# Designing an antibody Fv against acylphosphatase

The target is acylphosphatase from Xanthomonas euvesicatoria pv. vesicatoria.

Target sequence: MQAARFVVSGVVQGVWYRASTRQRAVALGLVGHARNQADGSVEVVAAGSAAALDALEAWLWQGPPAATVAAVTRTACAVPPTEDFVTG

Starting Fv, numbered sequentially along each chain: VH: EVQLVQSGAEVKKPGESLKISCKGSGYTFTYDLAGWVRQMPGKGLEWMGMIDISDSETYYSEKFKVQVTISADKSISTAYLQWSSLKASDTAMYYCARFLSSGGKEPLYWGQGTLVTVSS VL: DIVMTQTPLSLSVTPGQPASISCRSSQSLQVGGVNNLLHWYLQKPGQSPQLLIYEASNRASGVPDRFSGSGSGTDFTLKISRVEAEDVGVYYCMQTLQPPYTFGQGTKVEIK

The predicted pose of the binder on its target:
């Protein structure tokens, strides 16, 4: 099990980005969270297989139809102490 | 046991306002995404929009986004669908459909439906 | 919007015979090369929709094993191996890949 932290910038708040991220992550078997940041970005922390994390990263560049993604930055992180994927 | 209980059937006249509700019980929320689905008489299912209960972020399908208001009261696990001025074409069954649970793979739980009849 | 197309729109079946319903999406519903965000529901007369199959092929809790789902990408099939009287209703496919979530037109299944 690996974990990664993604910071997504652009027009990504108020466009259903976190809820869409959760649905994608759950479908990939990932646990973690998606949270809005004060600077307008979305933080996504996810843990699971390397293949699932890569697939999530690829989707984060697209996002839901209403989003405009400017950047996705990925860093390694500790596995979050959760067994589900949440928003907020 | 998860239960979604919707408010009762409504008979209204055009121009009247209406707010219907969907109360969830029987679970502890780590995630609650509440949606509303319309079914016009004899027709299929249409996704109207949804609300993330945790922070009240809403999404509306383009068809419905100026026609209704979706809101929630997190403290009582309740989502709402609201019209400021009903039209006869709003006559339909309205289902609450909620994504609940972090560990389950099932996408939705459904309320029993609220029949709204708008006629003069 | 992702368009979901069901065929047939109506199906009349002799009790005990098989039934098959097709659902096609306007774009791939596949995630991570394996998972498909396509679900099947049955709405029995006078009832709310009930989940039958989630993620294309997984039977929901309490659903009889005569129901099965298959397919991937853009083409999906729901099969009922032996139709029973309680299976009468309208079957819907639904995608949850991206908002707005969308349903097929529905397939009405009747006993003849």
């Amino acid at each position: 099990m690996q974990a990664a932290r993604f910071v997504v910038s652009g027009v990504v708040q108020g466009v259903w980005y976190r809820a869409s991220t959760r649905q994608r992550a759950v479908a990939l078997g990932l646990v973690g969270h998606a949270r809005n940041q004060a600077d307008g970005s979305v933080e996504v922390v996810a843990a699971g297989s390397a293949a699932a994390l890569d697939a999530l990263e690829a989707w984060l560049w697209q996002g839901p139809p209403a989003a405009t993604v400017a950047a996705v930055t990925r860093t390694a992180c500790a596995v979050p102490p959760t067994e589900d994927f949440v928003t907020g | 046991e998860v239960q979604l209980v919707q408010s009762g059937a409504e008979v209204k006249k055009p121009g009247e306002s209406l707010k219907i509700s969907c109360k969830g019980s029987g679970y502890t929320f780590t995630y609650d995404l509440a949606g509303w689905v319309r079914q016009m008489p004899g027709k299929g299912l249409e996704w109207m929009g949804m609300i993330d209960i945790s922070d009240s972020e809403t999404y509306y399908s383009e068809k419905f986004k100026v026609q209704v208001t979706i809101s929630a009261d997190k403290s009582i696990s309740t989502a709402y669908l609201q019209w400021s001025s009903l039209k006869a074409s709003d006559t339909a069954m309205y289902y609450c459909a909620r994504f609940l649970s972090s560990g389950g793979k099932e996408p939705l739980y459904w309320g029993q439906g609220t029949l709204v009849t708008v006629s003069s | 919007d992702i368009v979901m197309t069901q065929t047939p729109l109506s199906l009349s079946v002799t009790p005990g015979q098989p039934a098959s319903i097709s659902c096609r999406s306007s774009q791939s519903l596949q995630v991570g090369g394996v998972n498909n965000l396509l679900h099947w529901y049955l709405q029995k007369p006078g009832q709310s929709p009930q989940l039958l199959i989630y993620e294309a092929s997984n039977r929901a809790s309490g659903v009889p094993d005569r129901f099965s789902g298959s397919g991937s990408g853009t083409d999906f099939t729901l099969k009922i191996s032996r139709v029973e009287a309680e299976d009468v209703g309208v079957y819907y496919c639904m995608q949850t890949l991206q908002p707005p979530y969308t349903f097929g037109q529905g397939t009405k299944v009747e006993i003849k």

All structures and effects on binding described here are computational predictions, and none has been measured.

## Candidate 1

Problem: Heavy-chain E57 hydrogen-bonds to the target's G14–W16 backbone, packs against that loop and forms a salt bridge with target R18. Light-chain G32 grazes target L28. What follows from E to L at position 57 and G to F at position 32?

Solution: The pair is expected to reduce affinity greatly, and no reliable complex emerges. Leucine cannot reproduce glutamate's polar bonds, a plausible cause, though the bulky phenylalanine may contribute.

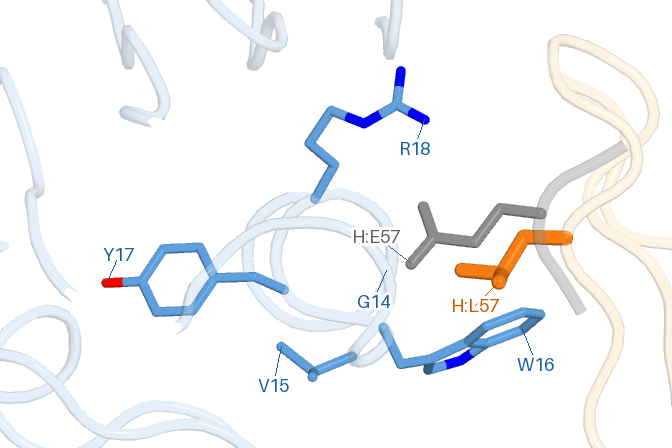
Heavy-chain E to L at position 57 beside target G14–R18, with the old side chain gray, the new orange and the target blue. Dashes in these pictures mark polar contacts in a single prediction; the text counts only contacts that most of the models share.

## Candidate 2

Problem: Heavy-chain Y31 rests against target R22, and heavy-chain M50 against target W16. How do Y to L at position 31 and M to W at position 50 fare?

Solution: Affinity is expected to fall. Both residues keep their partners, and the leucine also reaches target T87, so the contacts do not explain the decline.

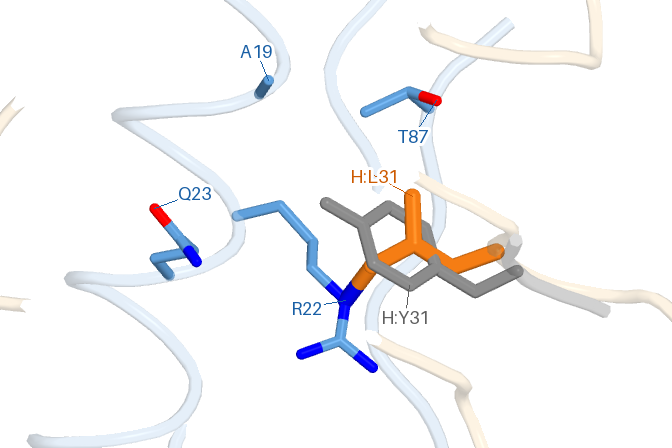
Heavy-chain Y to L at position 31, near target R22 and T87.

## Candidate 3

Problem: Light-chain V31 lies against target R24, A27 and L28, while light-chain P99 meets target W16. What about V to I at position 31 with P to S at position 99?

Solution: This probably reduces predicted affinity. Isoleucine keeps the same neighbours and serine hydrogen-bonds to target W16. However, heavy-chain D52 and E57 lose contacts with target W16 and G14, respectively, suggesting a disturbed fit around that loop.

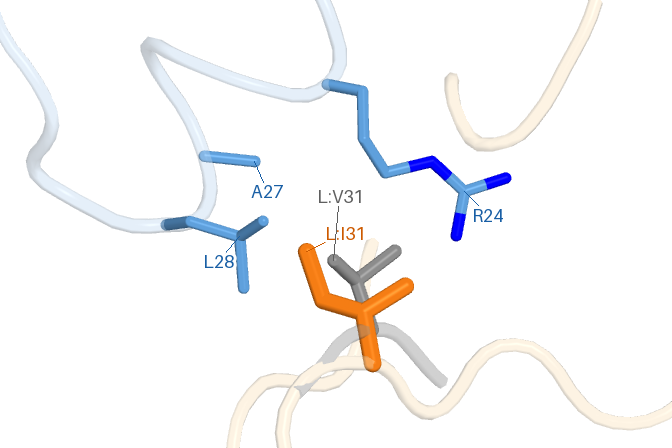
Light-chain V to I at position 31, near target R24, A27 and L28.

## Candidate 4

Problem: Heavy-chain L33 and light-chain P99 touch target W16, while heavy-chain S102 has no steady partner. What happens with heavy-chain L to P at position 33 and S to Y at position 102, plus light-chain P to S at position 99?

Solution: A large loss of affinity is expected, with no dependable binding arrangement. Proline may distort the first heavy-chain loop, but its effect is not isolated.

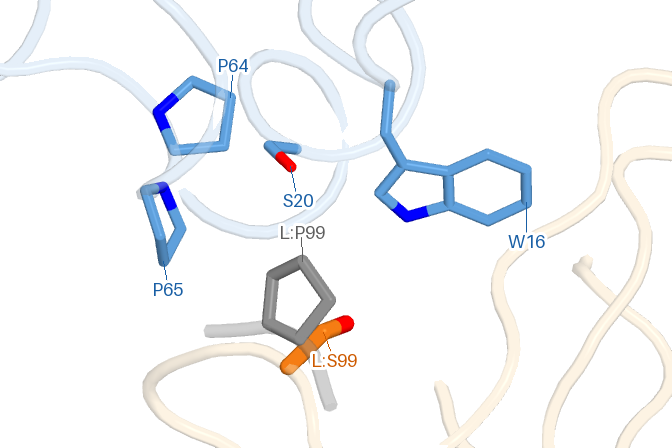
Light-chain P to S at position 99, near target W16 and P65.

## Candidate 5

Problem: In the third heavy-chain loop, neither S102 nor G104 consistently touches the target. What do S to K at position 102 and G to R at position 104 do?

Solution: They are expected to enhance affinity, and this candidate becomes the parent sequence. The lysine stays free, the arginine brushes target M1, V26, G29, V31 and E83, and heavy-chain S101 gains a hydrogen bond to target R22. Added positive charge may suit the target's acidic E83 and D84.

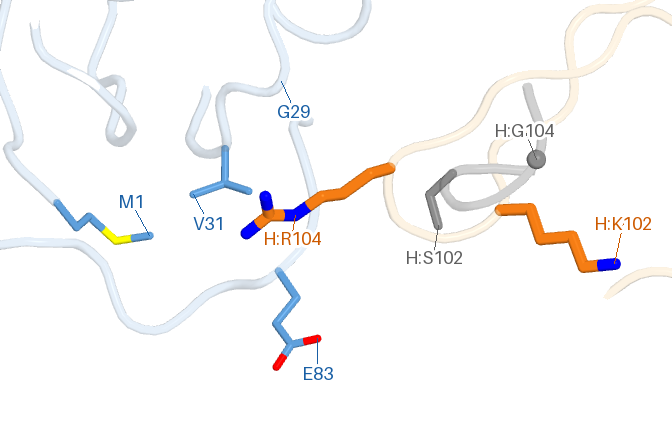
Heavy-chain G to R at position 104 and S to K at position 102, with target M1, G29, V31 and E83.

## Candidate 6

Problem: Light-chain N35 hydrogen-bonds to the backbone of target A27, and light-chain P99 contacts target W16. What comes of N to F at position 35 and P to W at position 99?

Solution: Expected affinity drops sharply, and the Fv cannot be placed with confidence. Either aromatic ring could crowd the interface.

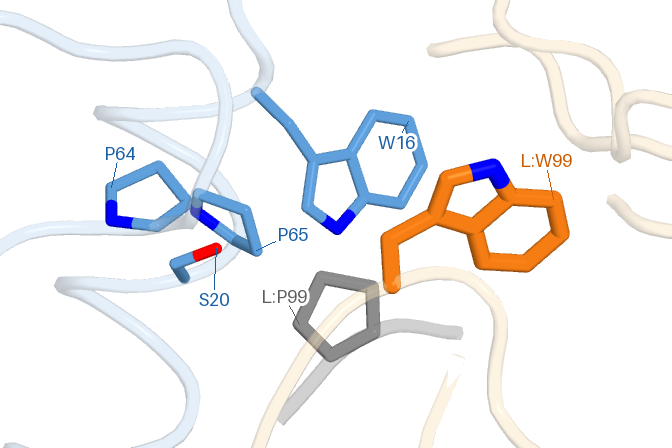
Light-chain P to W at position 99, near target W16 and P65.

## Candidate 7

Problem: Heavy-chain E57 grips the target's W16 loop and R18, heavy-chain R104 makes glancing contacts, and heavy-chain E106 forms a salt bridge with target R22. How do E to Y at position 57, R to F at position 104 and E to T at position 106 fare?

Solution: Together they are expected to reduce affinity severely, leaving no trustworthy complex. As in candidate 1, losing the polar bonds of heavy-chain E57 is a likely contributor.

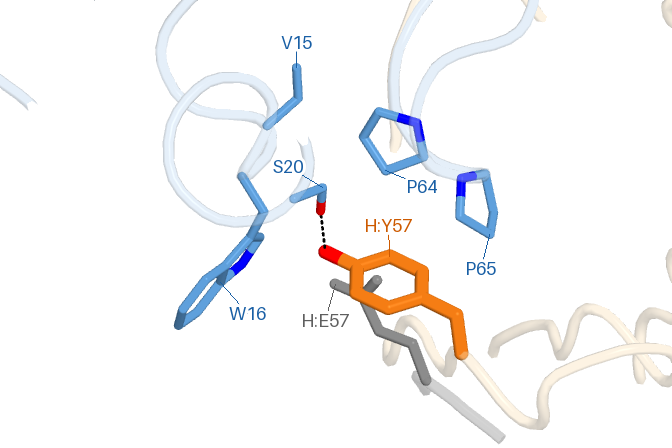
Heavy-chain E to Y at position 57, near target V15, W16 and P65.

## Candidate 8

Problem: Light-chain V31 touches target R24 and L28, and light-chain L37 touches target A27. What follows from V to Q at position 31 and L to F at position 37?

Solution: Much weaker binding is predicted, without a settled orientation. This partly nonpolar stretch of target helix may prefer compact aliphatic partners to an amide or a ring.

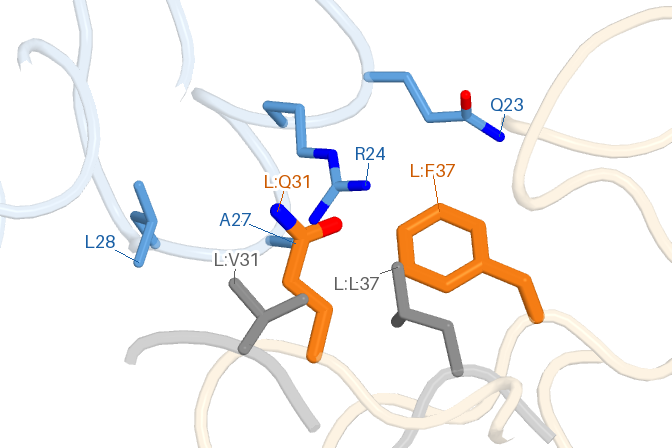
Light-chain V to Q at position 31 and L to F at position 37, near target R24, A27 and L28.

## Candidate 9

Problem: Heavy-chain M50 and light-chain P99 both flank target W16. What about M to L at position 50 with P to L at position 99?

Solution: A slight reduction in affinity is expected. Both leucines still meet the tryptophan, which may limit the cost. Elsewhere, hydrogen bonds form to target R22 and R24, while heavy-chain D52 loses its bond to target T87.

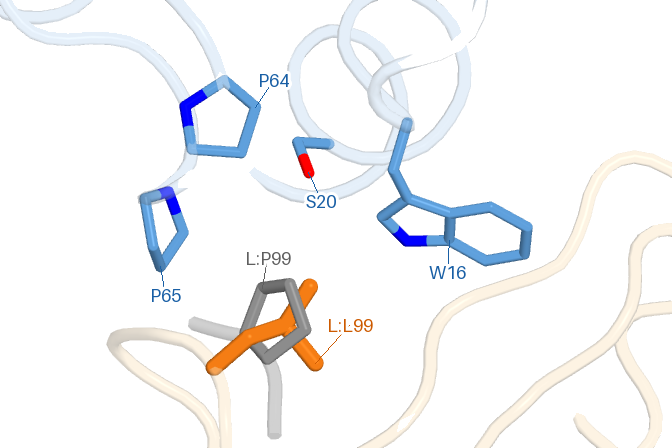
Light-chain P to L at position 99, near target W16 and P65.

## Candidate 10

Problem: Heavy-chain L33 contacts target W16, and heavy-chain E106 pairs with target R22. What do L to I at position 33 and E to P at position 106 do?

Solution: They are expected to reduce affinity slightly. Isoleucine preserves the packing, but the salt bridge disappears, along with hydrogen bonds to target R22 and T87. New packing by heavy-chain K102 and R104 may partly compensate.

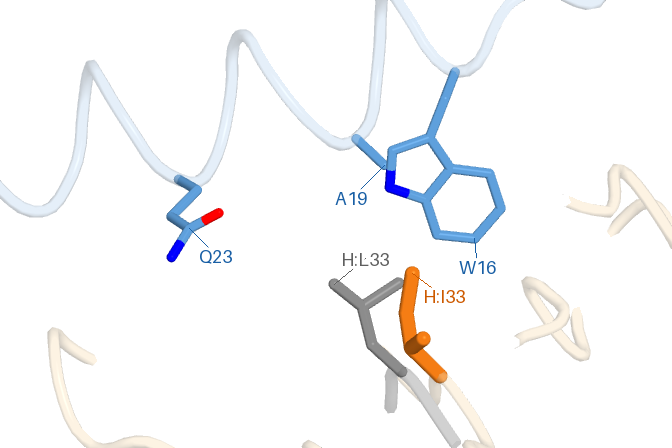
Heavy-chain L to I at position 33, near target W16, A19 and Q23.

## Candidate 11

Problem: Heavy-chain S101 hydrogen-bonds to target R22, while heavy-chain R104 skims the target around V26 and E83. What happens with S to K at position 101 and R to I at position 104?

Solution: Predicted affinity declines. The lysine bonds to target R22 through its backbone, isoleucine meets target Q23 and V26, and heavy-chain E106 loses its salt bridge. A positive charge near target R22 may be unfavorable.

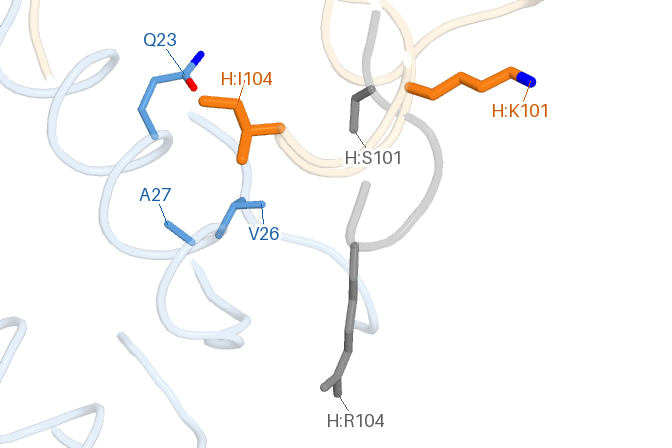
Heavy-chain R to I at position 104 and S to K at position 101, with target Q23, V26 and A27.

## Candidate 12

Problem: Heavy-chain E106 pairs with target R22, heavy-chain L108 has no regular partner, and light-chain P99 touches target W16. How do heavy-chain E to L at position 106 and L to I at position 108 fare with light-chain P to A at position 99?

Solution: The combination is expected to reduce affinity greatly, and its placement is uncertain. A nonpolar leucine may suit target R22 poorly, although candidate 10 loses the same salt bridge at little cost.

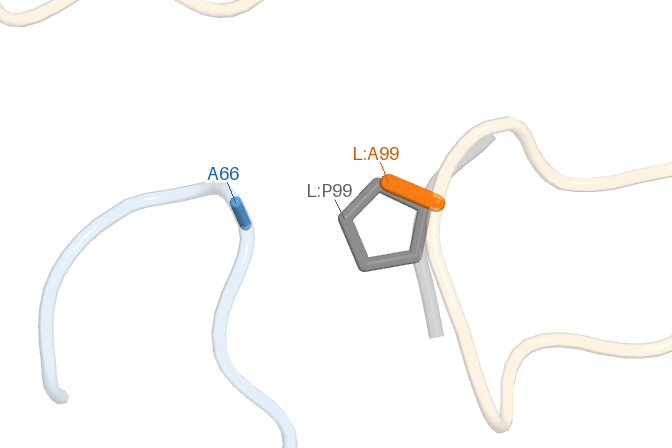
Light-chain P to A at position 99, with target A66.

## Candidate 13

Problem: Heavy-chain F99 lacks a steady contact, and heavy-chain S101 bonds to target R22. What comes of F to T at position 99 and S to D at position 101?

Solution: Lower affinity is expected. Threonine grazes target R22, while aspartate sits close to target D84, suggesting charge repulsion. The salt bridge to target R22 and hydrogen bonds to target Q23 and T87 also disappear.

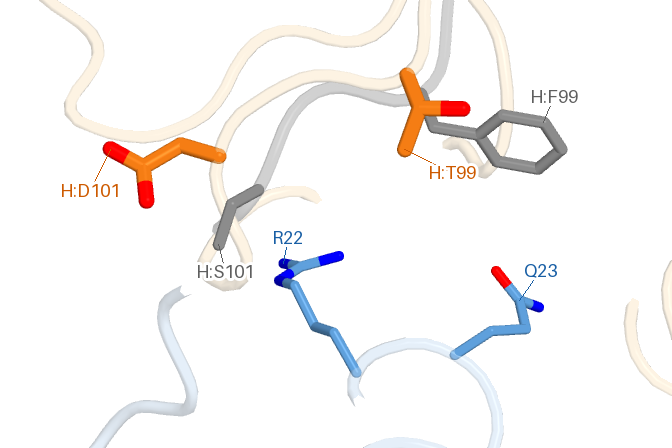
Heavy-chain S to D at position 101 and F to T at position 99, with target R22 and Q23.

## Candidate 14

Problem: Heavy-chain F99 has no consistent partner, and light-chain Q98 lightly touches target Q62 and P65. What about F to W at position 99 with Q to T at position 98?

Solution: These substitutions are expected to reduce affinity. Tryptophan just reaches target Q23, and threonine target P65. Heavy-chain S101 and E106 release target R22, and although other hydrogen bonds form, the larger ring may shift the loop unfavorably.

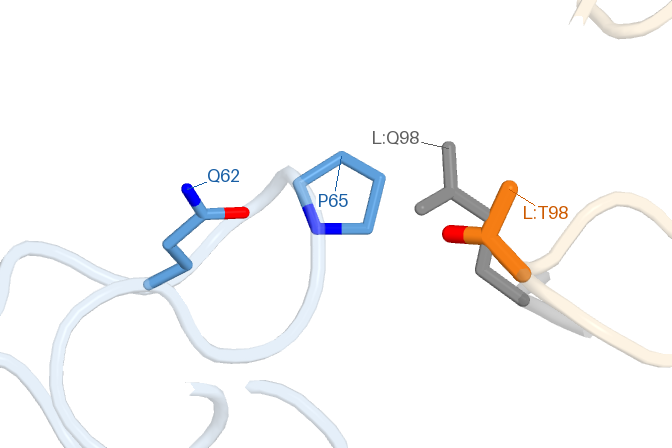
Light-chain Q to T at position 98, near target Q62 and P65.

## Candidate 15

Problem: Light-chain G33 makes no lasting contact, while light-chain P99 rests against target W16. What follows from G to D at position 33 and P to A at position 99?

Solution: Enhanced affinity is expected, and both substitutions join the parent sequence. Aspartate finds no steady partner and alanine only brushes target W16, so the contacts leave the gain unexplained. The same alanine appears in candidate 12, showing why a group's outcome cannot be assigned to each member.

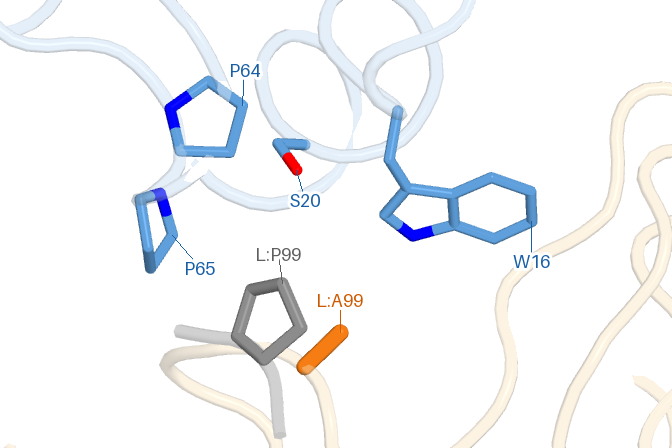
Light-chain P to A at position 99, near target W16 and P65.

## Candidate 16

Problem: Heavy-chain S101 now grazes target D84, and light-chain V31 meets target R24, A27 and L28. What do S to K at position 101 and V to I at position 31 do?

Solution: Affinity is expected to decrease. Lysine forms a salt bridge with target D84 and isoleucine keeps valine's partners, but light-chain Q98 loses its packing against target P65. The cause is unclear, and a new salt bridge evidently guarantees no predicted gain.

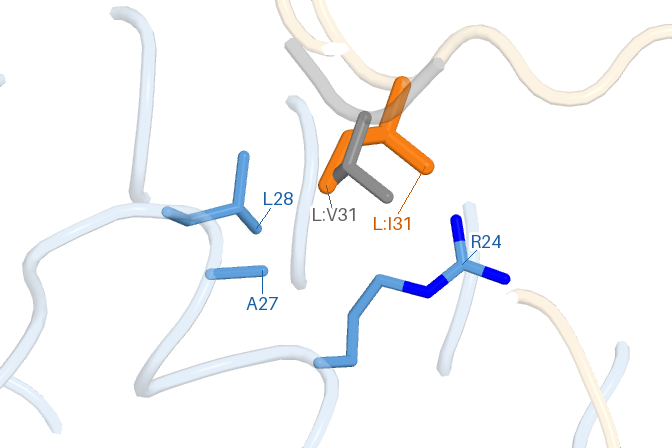
Light-chain V to I at position 31, near target R24, A27 and L28.

## Candidate 17

Problem: Heavy-chain Y59 lies against target W16, and light-chain N35 bonds to the backbone of target A27. How do Y to I at position 59 and N to L at position 35 fare?

Solution: Expected affinity is essentially unchanged, and the parent sequence stays. Each new side chain packs against its predecessor's partner. That packing, with new heavy-chain hydrogen bonds to target G14, D84 and T87, may offset the lost bond.

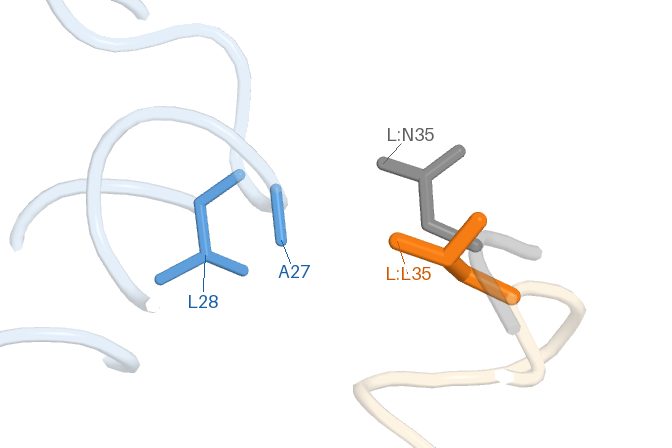
Light-chain N to L at position 35, near target A27 and L28.

## Candidate 18

Problem: Heavy-chain T30 hydrogen-bonds to target D84, and heavy-chain F99 now skims target Q23. What happens with T to K at position 30 and F to H at position 99?

Solution: Predicted affinity is probably reduced. Lysine forms a salt bridge with target D84 and histidine bonds to target Q23, while heavy-chain E57 loses its packing against target G14. The new polar contacts may not repay the cost of shedding water.

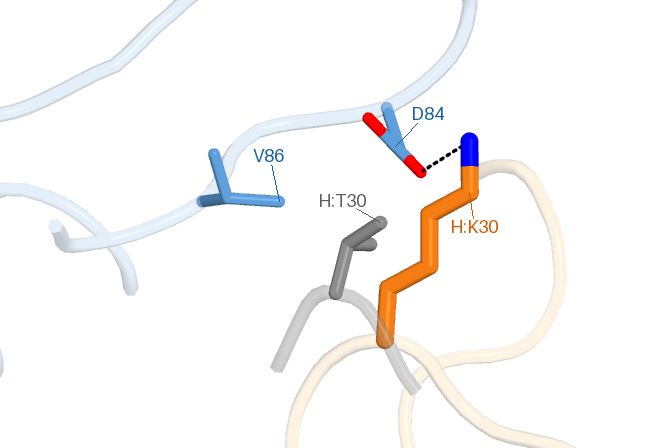
Heavy-chain T to K at position 30, near target D84 and V86.

## Candidate 19

Problem: Heavy-chain F99 brushes target Q23, while heavy-chain E106 and P107 have no steady partners in this parent sequence. What comes of F to L at position 99, E to Q at position 106 and P to R at position 107?

Solution: The trio is expected to enhance affinity greatly and is carried forward. Leucine grazes target R22 and Q23, glutamine hydrogen-bonds to target R22, and arginine stays free. Heavy-chain D55 gains contacts with target T87 and G88, and the heavy-chain G103 backbone bonds to target D84. A more flexible, more positive loop may settle better here, though no single substitution can be credited.

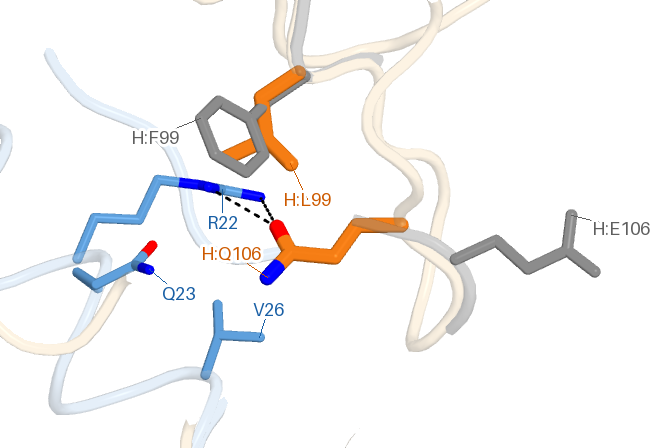
Heavy-chain E to Q at position 106 and F to L at position 99, near target R22, Q23 and V26.

## What the predictions favor

Candidate 19 is the best design overall, with predicted affinity far above that of the start: VH: EVQLVQSGAEVKKPGESLKISCKGSGYTFTYDLAGWVRQMPGKGLEWMGMIDISDSETYYSEKFKVQVTISADKSISTAYLQWSSLKASDTAMYYCARLLSKGRKQRLYWGQGTLVTVSS VL: DIVMTQTPLSLSVTPGQPASISCRSSQSLQVGDVNNLLHWYLQKPGQSPQLLIYEASNRASGVPDRFSGSGSGTDFTLKISRVEAEDVGVYYCMQTLQAPYTFGQGTKVEIK

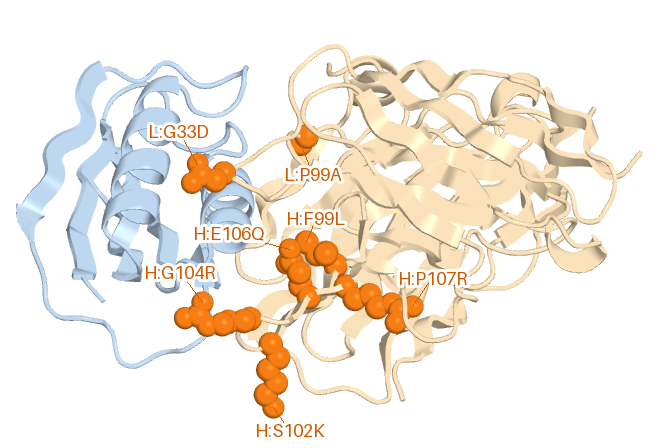
The final complex, with the target pale blue, the binder pale orange and side chains that differ from the start as orange spheres.

The predictions favor surrounding target W16 with hydrophobic side chains at heavy-chain positions 33, 50 and 59, where aliphatic replacements appear to cost little. Beside them, acidic heavy-chain D52, D55 and E57 engage target R18, T87 and the W16 loop backbone. Along the target helix at A27 and L28, they favor light-chain V31 and L37, with asparagine or leucine at position 35.

Near target R22, E83 and D84, the preference is for neutral hydrogen-bonding groups at heavy-chain T30, S101 and Q106, supported by a loop carrying heavy-chain L99, K102, R104 and R107. Light-chain D33 and A99 are favored as a pair.

The predictions argue against replacing heavy-chain E57, placing either charge at heavy-chain position 101, enlarging light-chain V31, or adding aromatic bulk around target W16 and A27. Each of these cautions is an inference from substitutions made in combination.